The target is the DUF4362 domain-containing protein from Chryseomicrobium, and the binder is a nanobody, a single antibody domain that reaches its target mainly through three loops, CDR1 to CDR3. Residues are numbered sequentially along each chain as shown.

Target sequence: MKKLSLFGMFLLILLAGCQFENIPDVIEHQGGNFENDEYFGAFIKNIEAGISDQVDYVRYGEEGEEIVTKLRFNGSEIHVGTYVGWRTIEKFTCLSAEQQGFEESISFLLKDCSGDITGHLELASYPLSSEEENQ

Starting nanobody: QVQLVESGGGLVQAGGSLRLSCAASGFTFRYALVWWYRQAPGKEREWVAAITGSTGTTWYADSVKGRFTISRDNAKNTVYLQMNSLKPEDTAVYYCNVSPLYTSGGSGSYWGQGTQVTVSA

Backbone model:
Amino acid sequence: MKKLSLFGMFLLILLAGCQFENIPDVIEHQGGNFENDEYFGAFIKNIEAGISDQVDYVRYGEEGEEIVTKLRFNGSEIHVGTYVGWRTIEKFTCLSAEQQGFEESISFLLKDCSGDITGHLELASYPLSSEEENQ
Amino acid sequence: QVQLVESGGGLVQAGGSLRLSCAASGFTFRYALVWWYRQAPGKEREWVAAITGSTGTTWYADSVKGRFTISRDNAKNTVYLQMNSLKPEDTAVYYCNVSPLYTSGGSGSYWGQGTQVTVSA
């Protein structure tokens, strides 16, 4: 995963129009280890600021099948799609998101959803410290 | 604690039918993606059919399309696989797999112990 370089991405956007080349991926490996989970917090901060943002949440089934939930905040609403391989599992729209802290974990919640999922949904729960950091 | 129990397997002649069940306890299927897999002797486990929790959308492997039907009853926390026009090559242990999709703490899934299906020529 590439981090956005403020100077490099800003220059590329000005010269080539705009658009970020890389959508951040949060990856949950089998066994519960998270990679790049700081992008969930960054996404929340952008939602609170009304700034458009995107993040892909990637995890894997037991047979290695890739499960991707794409989050797309347009400045007003969060458009969500979950895919297994190239199959669309469900699409829905949520009005807000938040992180709820617990003693050893953080829950990422989607709220006021409509479409294929209605109400509130816990999208992910991840440790306060990365298991990668513990090694 | 999550438990998955498959049932409905058995011995059947080619051309016959069986209905498999996968009953869950310890969590709700509501948004879970449920798969049926099978594993024949000497082969890798393969996906057969899947059903979503939210929309009830279904998918089938080409080898079973038109013969097998997956369905779910959320009130009973149960998923079914209706297998018609069975062939000897359908002989396998059939497994239920539940992928919650949206869970605390994991990208994993839950497996049942399997149910044997044997189709005689």
């Amino acid at each position: 995963m590439k981090k956005l370089s403020l100077f490099g991405m800003f220059l590329l956007i000005l010269l080539a129009g705009c658009q970020f080349e890389n959508i951040p991926d949060v990856i949950e490996h089998q066994g519960g280890n998270f990679e790049n989970d700081e992008y969930f917090g960054a996404f929340i901060k952008n939602i609170e600021a009304g700034i458009s943002d995107q993040v892909d949440y990637v995890r894997y089934g037991e047979e290695g099948e890739e499960i991707v939930t794409k989050l797309r905040f347009n400045g007003s609403e969060i458009h969500v799609g979950t895919y297994v391989g190239w199959r669309t599992i469900e699409k829905f729209t949520c009005l807000s998101a938040e992180q709820q802290g617990f003693e050893e974990s953080i829950s990422f919640l989607l709220k006021d959803c409509s479409g294929d999922i209605t109400g509130h949904l816990e999208l992910a729960s991840y440790p306060l410290s990365s298991e990668e950091e513990n090694q | 604690q999550v438990q998955l129990v498959e049932s409905g397997g058995g011995l059947v002649q080619a051309g016959g039918s069986l209905r498999l069940s996968c009953a869950a306890s310890g969590f709700t299927f509501r948004y879970a993606l449920v798969w049926w897999y099978r594993q024949a002797p000497g082969k890798e486990r393969e996906w057969v059919a899947a059903i979503t929790g939210s929309t009830g959308t279904t998918w089938y492997a080409d080898s079973v399309k038109g013969r097998f039907t997956i369905s779910r009853d959320n009130a009973k926390n149960t998923v079914y696989l209706q297998m018609n026009s069975l062939k000897p090559e359908d002989t396998a242990v059939y497994y239920c797999n539940v992928s919650p999709l949206y869970t605390s703490g994991g990208s994993g899934s839950y497996w049942g112990q399997g149910t044997q299906v044997t189709v005689s020529a």

All structures, contacts, gains and losses described here are computational estimates, not laboratory measurements, and whether any of these designs really binds is unknown.

The starting design sat across a strand-rich face of the target. At its centre, Y102 in CDR3 packed among the target's T82, E90, I117, L121 and L123 and hydrogen-bonded to T82 and E90. Beside it, L101 rested on the target's I67 while its backbone hydrogen-bonded to R59. CDR2 covered a neighbouring stretch: T52 and W59 lay against I89, W59 also met R87, S54 hydrogen-bonded to E90, and T55 touched D116. Farther along CDR3, S104 bonded to E122, and G106 and S107 to E28. On the framework, R45 formed a salt bridge with the target's E63, and Y37 bonded to E65.

Each variant below was built on the working design, meaning the best design so far, and compared with it.

### Variant 1: positions 54, 55, 104 and 107

This variant combined S54G and T55Q in CDR2 with S104Y and S107A in CDR3. The result was a large predicted loss, and the working design stayed as it was. Before the change, S54 hydrogen-bonded to the target's E90, T55 packed on D116, and S104 bonded to E122. S107 used its backbone to bond to E28 and its side chain to bond to the backbone of H29. The modelled variant had no reliable docked position, so its new contacts cannot be read. G54 and A107 lack the hydroxyls of the serines they replaced, which may have cost polar contacts, but the four substitutions were not separated.

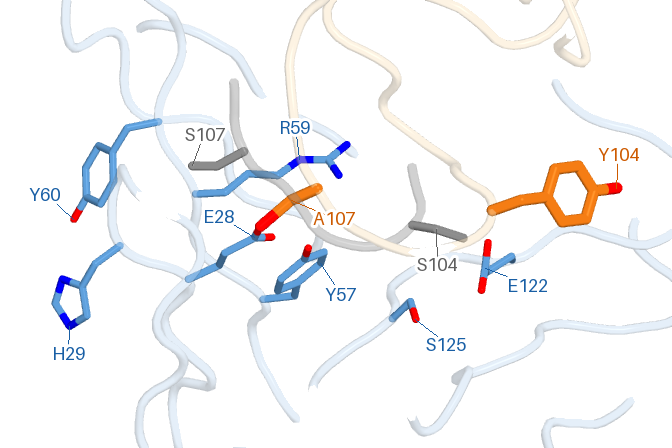
Close-up of S104Y and S107A near the target's E28, H29 and E122, with the old side chains in gray, the new ones in orange and the target's residues in blue. Each close-up shows one of several predicted models, with close polar atoms joined by dashes; a bond that most other predictions lack is treated as absent in the text.

### Variant 2: position 101

Here a single CDR3 substitution was made, L101→F. It is predicted to be strongly harmful, and L101 was kept. L101 had packed on the target's I67, with its backbone hydrogen-bonded to R59. Phenylalanine is also nonpolar, so polarity does not explain the result. Its larger ring may simply have been too big for the space beside I67. With no dependable pose for the variant, that remains an inference.

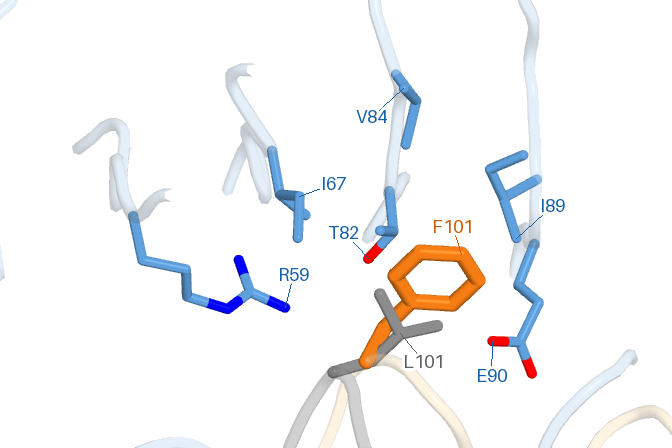
Close-up of L101F near the target's R59, I67 and T82.

### Variant 3: positions 29, 54, 105 and 106

The substitutions were F29V in CDR1, S54F in CDR2, and G105S and G106S in CDR3. Together they brought a large predicted loss and were not carried forward. F29 had made no lasting contact with the target, and G105 only brushed E28 and S125. The more engaged positions were S54, hydrogen-bonded to the target's E90, and G106, whose backbone bonded to E28. Phenylalanine's side chain cannot form the hydrogen bond that serine's can, which may have weakened the link to E90. The model gave no trustworthy placement, and the blame cannot be assigned to one position.

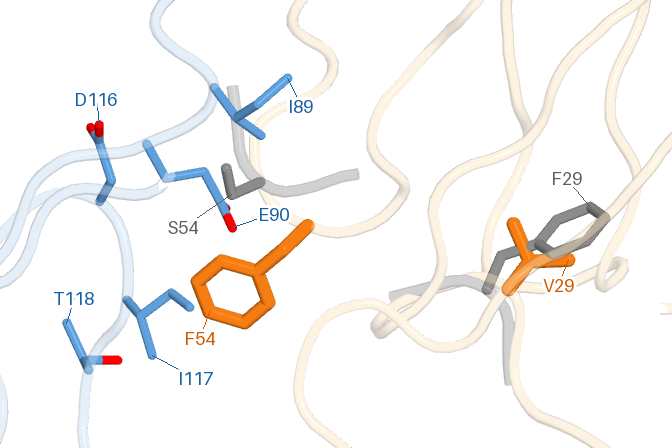
Close-up of S54F and F29V near the target's I89, E90, D116 and I117.

### Variant 4: positions 102, 104, 105 and 107

This variant carried four CDR3 substitutions: Y102F, S104F, G105T and S107G. A large loss was predicted, so the working design was unchanged. Y102 had been the central contact, packed among the target's I117, L121 and L123 and hydrogen-bonded to T82 and E90. S104 had bonded to E122, and S107 to E28 and H29. Three of the substitutions removed hydroxyls from these positions, and a shortage of polar contacts is a plausible cause. The docking was too uncertain to show which bonds were lost.

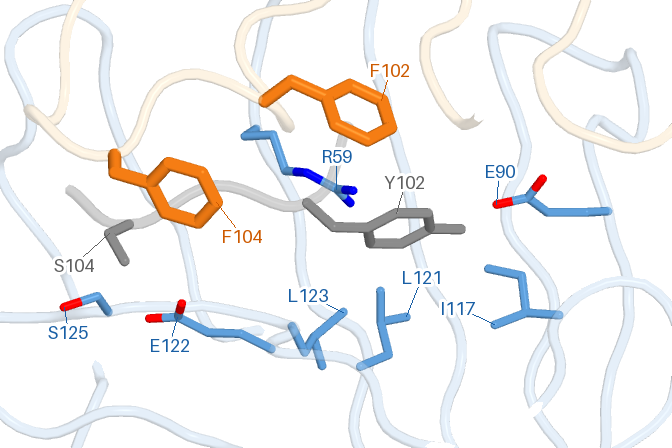
Close-up of Y102F and S104F near the target's E90, L121, E122 and L123, with the variant laid onto the earlier design's pose.

### Variant 5: position 102

Only one residue changed here, Y102→K. The substitution is predicted to be very harmful, and Y102 remained. In the working design this tyrosine both packed on the target's I117, L121 and L123 and hydrogen-bonded to T82 and E90. Lysine could in principle be attracted to the acidic E90, but it has no aromatic ring to fill the space among the nonpolar residues. That missing ring probably mattered, although the variant's own contacts could not be determined.

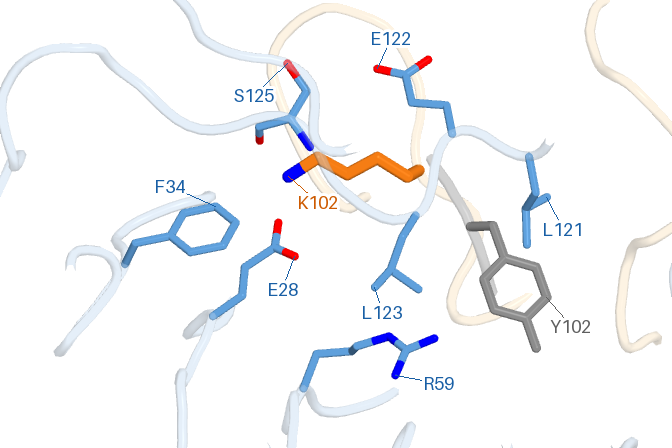
Close-up of Y102K near the target's L121, E122 and L123, with the variant laid onto the earlier design's pose.

### Variant 6: positions 31, 102, 106 and 108

Y31F in CDR1 was joined by Y102F, G106Y and G108Y in CDR3. The predicted loss was large, and none of the four was kept. Y31 had packed on the target's I117 and L121, close to the ground covered by Y102. G106 had bonded to E28 through its backbone, while G108 had no steady contact. F102 keeps the aromatic ring but lacks the hydroxyl, so poorer bonding to T82 and E90 may have contributed. Two bulky tyrosines arrived in place of glycines at the same time, and no firm pose emerged to distinguish these effects.

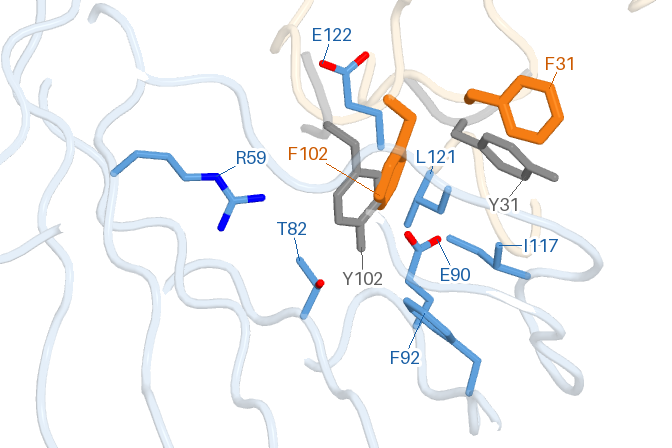
Close-up of Y102F and Y31F near the target's T82, E90, I117 and L121, with the variant laid onto the earlier design's pose.

### Variant 7: position 59

The one substitution was W59→Q, at the end of CDR2. It produced a large predicted loss, and the tryptophan stayed. W59 had spread over the target's R87 and I89. Glutamine is smaller, polar and not aromatic, so it probably covered that surface less well. Because nothing else was altered, the loss can be attributed to this position, even though the model could not place the variant with confidence.

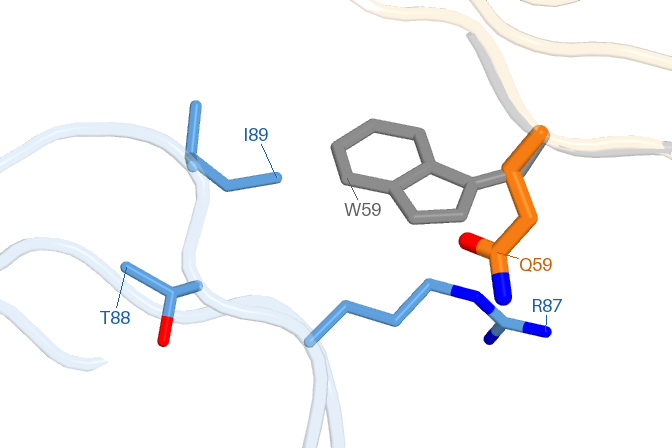
Close-up of W59Q near the target's R87, T88 and I89, with the variant laid onto the earlier design's pose.

### Variant 8: positions 59, 101, 103 and 107

W59M in CDR2 was combined with L101I, T103V and S107H in CDR3. This set is predicted to be highly harmful, and the working design was retained. W59 had packed on the target's R87 and I89, L101 on I67, and S107 had bonded to E28 and H29. T103 had only grazed the strand from E122 to S125. Methionine is nonpolar but lacks tryptophan's broad aromatic surface, a likely weakness given the loss seen with W59Q. The other three substitutions may also have contributed, and the uncertain docking leaves their shares unknown.

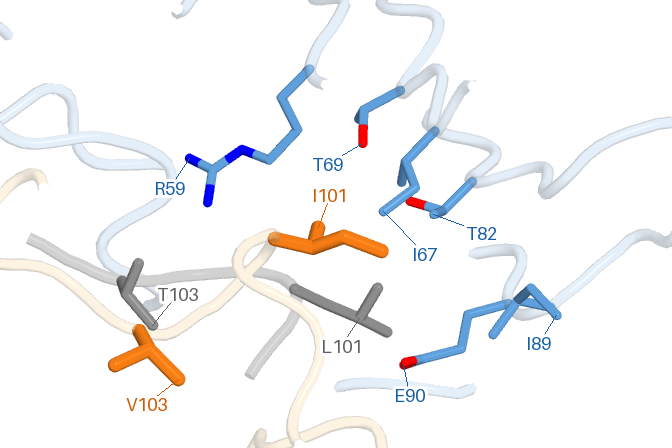
Close-up of L101I and T103V near the target's R59, I67, T82 and E90.

### Variant 9: position 52

This variant made a single CDR2 substitution, T52→V. The prediction was a large gain, and V52 became part of the working design. Both the old threonine and the new valine packed on the target's I89. Valine is similar in size but has no hydroxyl, so it may suit this nonpolar neighbour better. Other contacts moved too: L33 now packed on I89, and T103 packed on E122 and paired backbone to backbone with L123. In exchange, W35 lost its packing on V84, L101 on I67, and Y102 on I117.

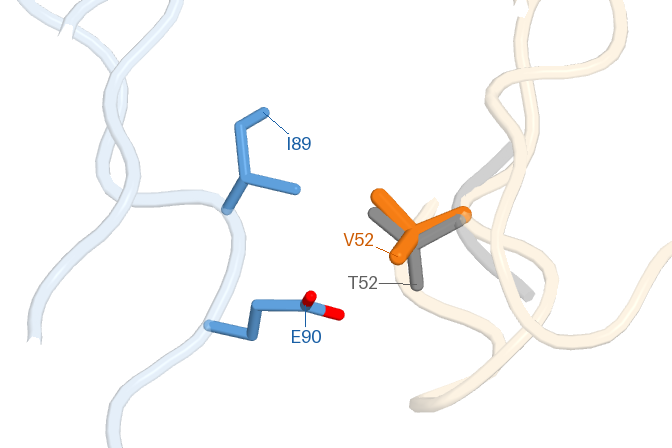
Close-up of T52V near the target's I89 and E90.

### Variant 10: positions 55, 101, 103 and 106

Built on the V52 design, this variant carried T55K, L101R, T103W and G106Y. It suffered a large predicted loss, and all four were dropped. T55 had packed on the target's D116, and L101 had bonded to R59 through its backbone. T103 had packed on E122 and paired with the backbone of L123, whereas G106 merely skimmed E28. R101 would have brought a positive charge towards the target's own R59, so repulsion is one possible reason. The model offered no secure pose, and the combination does not show whether K55 helped or hurt.

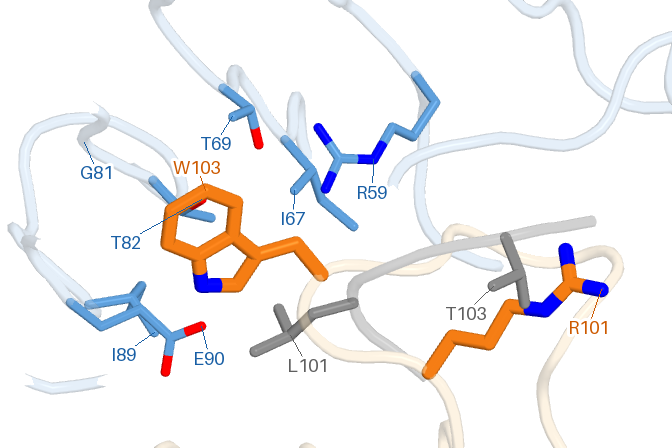
Close-up of T103W and L101R near the target's R59, I67, T82 and E90, with the variant laid onto the earlier design's pose.

### Variant 11: position 102

Again one residue was changed, Y102→M. The substitution is predicted to be severely harmful, and Y102 was kept. The tyrosine was still hydrogen-bonded to the target's T82 and E90 and packed against L121 and L123. Methionine is nonpolar and flexible, but it has neither the aromatic ring nor the hydroxyl. As with lysine, losing the ring is a likely part of the problem. The variant's binding position was again unclear.

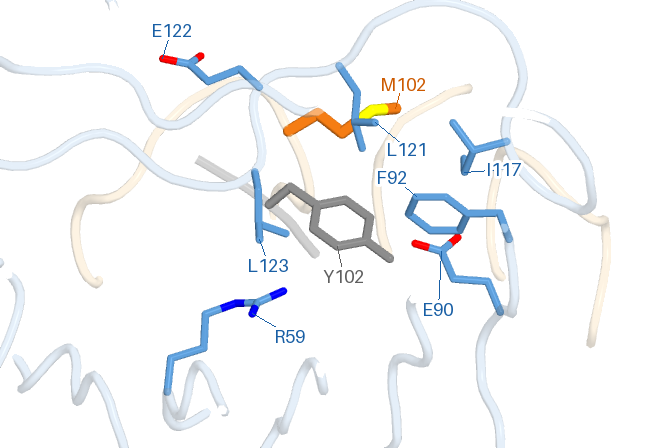
Close-up of Y102M near the target's E90, I117, L121 and L123.

### Variant 12: positions 55, 99, 103 and 105

T55R in CDR2 was combined with S99E, T103G and G105R in CDR3. The set gave a clear predicted gain, and all four joined V52 in the working design. R55 kept the packing on the target's D116 and added a salt bridge to it. R105 formed another with E28 and hydrogen-bonded to the backbone of Y60. G103 kept backbone pairing with L123 and gained it with E122. These opposite-charge pairs probably helped, though the four substitutions were never tested apart.

Not every change looked favourable. E99 packed on G61 but lay near the like-charged E65, and R105 lay near R59. The binding position also shifted: Y37 gained a hydrogen bond to E63, while R45 lost its salt bridge there.

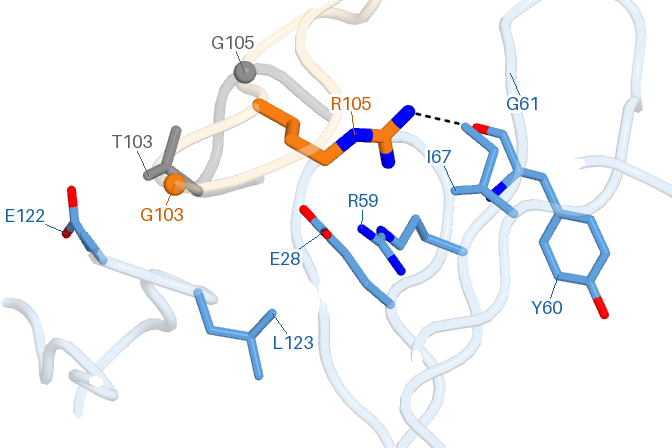
Close-up of T103G and G105R near the target's E28, R59, Y60, E122 and L123.

### Variant 13: positions 35, 59, 101 and 106

The substitutions were W35H in CDR1, W59E in CDR2, and L101W and G106V in CDR3. A large loss was predicted, leaving the working design unchanged. W59 now packed on the target's V84 and R87, and L101 again packed on I67 while its backbone bonded to R59. W35 and G106 made only passing contact, with E65 and G31. Tryptophan is much larger than leucine, and crowding at position 101 would agree with the loss from L101F. No clear pose was available to test this, and W59E may have done as much damage.

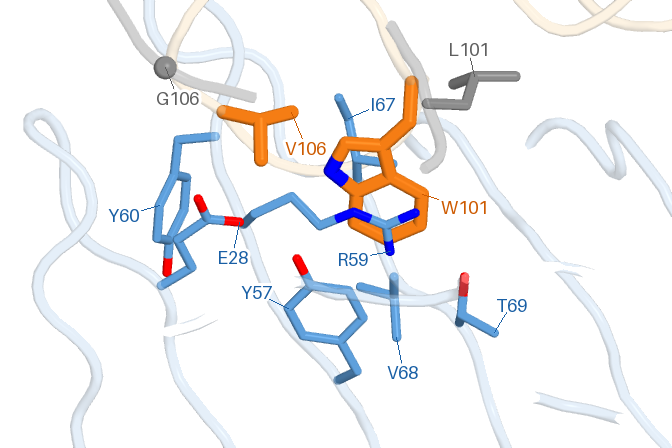
Close-up of L101W and G106V near the target's E28, R59, Y60 and I67, with the variant laid onto the earlier design's pose.

### Variant 14: positions 54, 102, 103 and 105

S54N in CDR2 was tested with Y102L, G103R and R105L in CDR3. The outcome was a large predicted loss, and none was adopted. This time the model showed a different binding position. N54 only skirted the target's W86, having replaced a serine that bonded to E90 and to the backbone of D116. L102 packed on G85 instead of filling the central site. R103 found a salt bridge with D25 and packed on V58, but L105 had no steady contact. Uncharged leucine cannot form the salt bridge R105 had made with E28, which may have helped to loosen the original arrangement.

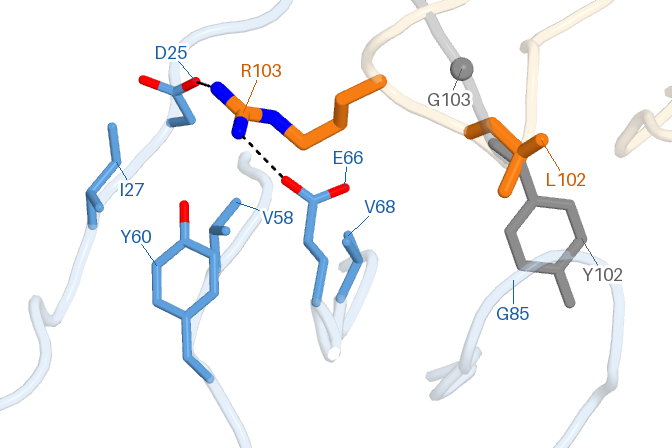
Close-up of Y102L and G103R near the target's D25, V58 and G85, with the old binder laid onto the new pose.

### Variant 15: position 57

This was a single CDR2 substitution, T57→V. It brought a clear predicted gain and was carried forward. T57 had only lightly met the target's T88 and I89, whereas V57 packed on R87 and I89. Valine's fully nonpolar side chain probably suits I89 better than threonine's. Nearby, R55 also came to pack on I89, while S54 lost its hydrogen bond to the backbone of D116.

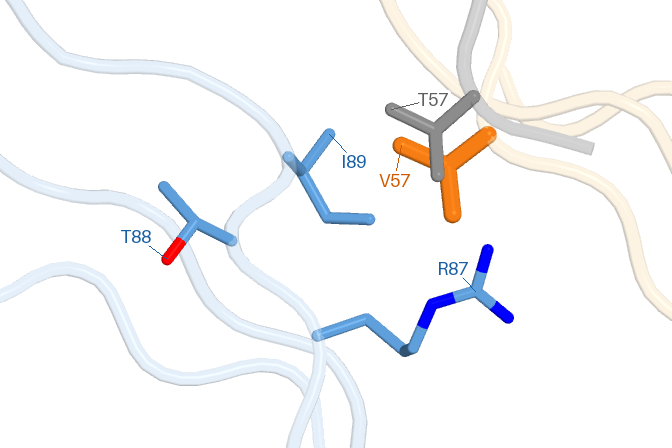
Close-up of T57V near the target's R87, T88 and I89.

### Variant 16: position 33

The substitution was L33→I, in CDR1. It is predicted to be harmless, with almost no change, so L33 stayed in the working design. L33 had packed on the target's I67; I33 touched I67 and E65 only lightly. Elsewhere, E99 gained packing on E62. Leucine and isoleucine are equally nonpolar and alike in size, which may be why so little changed.

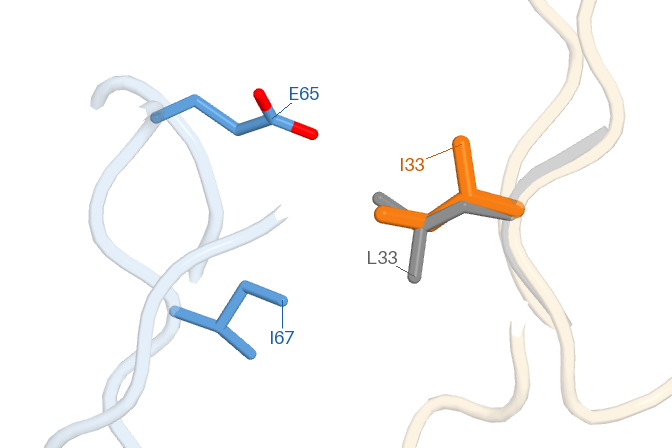
Close-up of L33I near the target's E65 and I67.

### The final design

The best design overall was the one carrying T52V, T55R, T57V, S99E, T103G and G105R. It showed a large predicted gain over the starting nanobody, with a confidently modelled interface.

Final nanobody: QVQLVESGGGLVQAGGSLRLSCAASGFTFRYALVWWYRQAPGKEREWVAAIVGSRGVTWYADSVKGRFTISRDNAKNTVYLQMNSLKPEDTAVYYCNVEPLYGSRGSGSYWGQGTQVTVSA

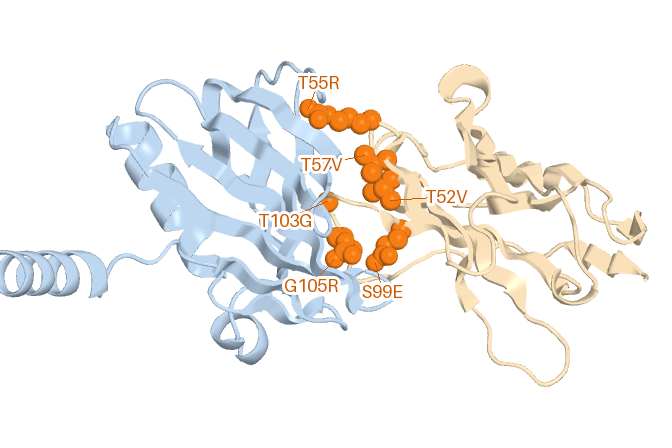
The whole final complex, with the target in pale blue, the binder in pale orange and the side chains that differ from the start as orange spheres.

### What this target wants from a binder

The predictions favor a tyrosine at binder position 102, where it packs among the target's I117, L121 and L123 and bonds to T82 and E90. Lysine and methionine each failed there alone. Phenylalanine and leucine failed only in combinations, so the value of the hydroxyl is likely but not isolated.

They also favor leucine at 101, against I67, and tryptophan at 59, over V84, R87 and I89. L101F and W59Q were each predicted to be very harmful alone. The other replacements tried at these positions also sat in losing variants, but always with company.

Around the target's I89, small nonpolar side chains look best: valine at 52 and at 57 each brought a predicted gain alone. At 33, leucine and isoleucine appear interchangeable.

Charge seems useful where it meets its opposite. Arginine at 55 faces D116 and arginine at 105 faces E28, but both arrived in one winning set with E99 and G103, so their separate worth is unproven. E99 deserves particular caution, because it lies near the acidic E62 and E65. Glycine at 103 accompanies backbone pairing with E122 and L123, and the bulkier residues tried there appeared only in losing combinations.

Serine at 54 is worth keeping for its bonds to E90, although its replacements were never tested alone. The predictions advise most strongly against removing the ring at 102, enlarging 101 to phenylalanine, or trading the tryptophan at 59 for glutamine.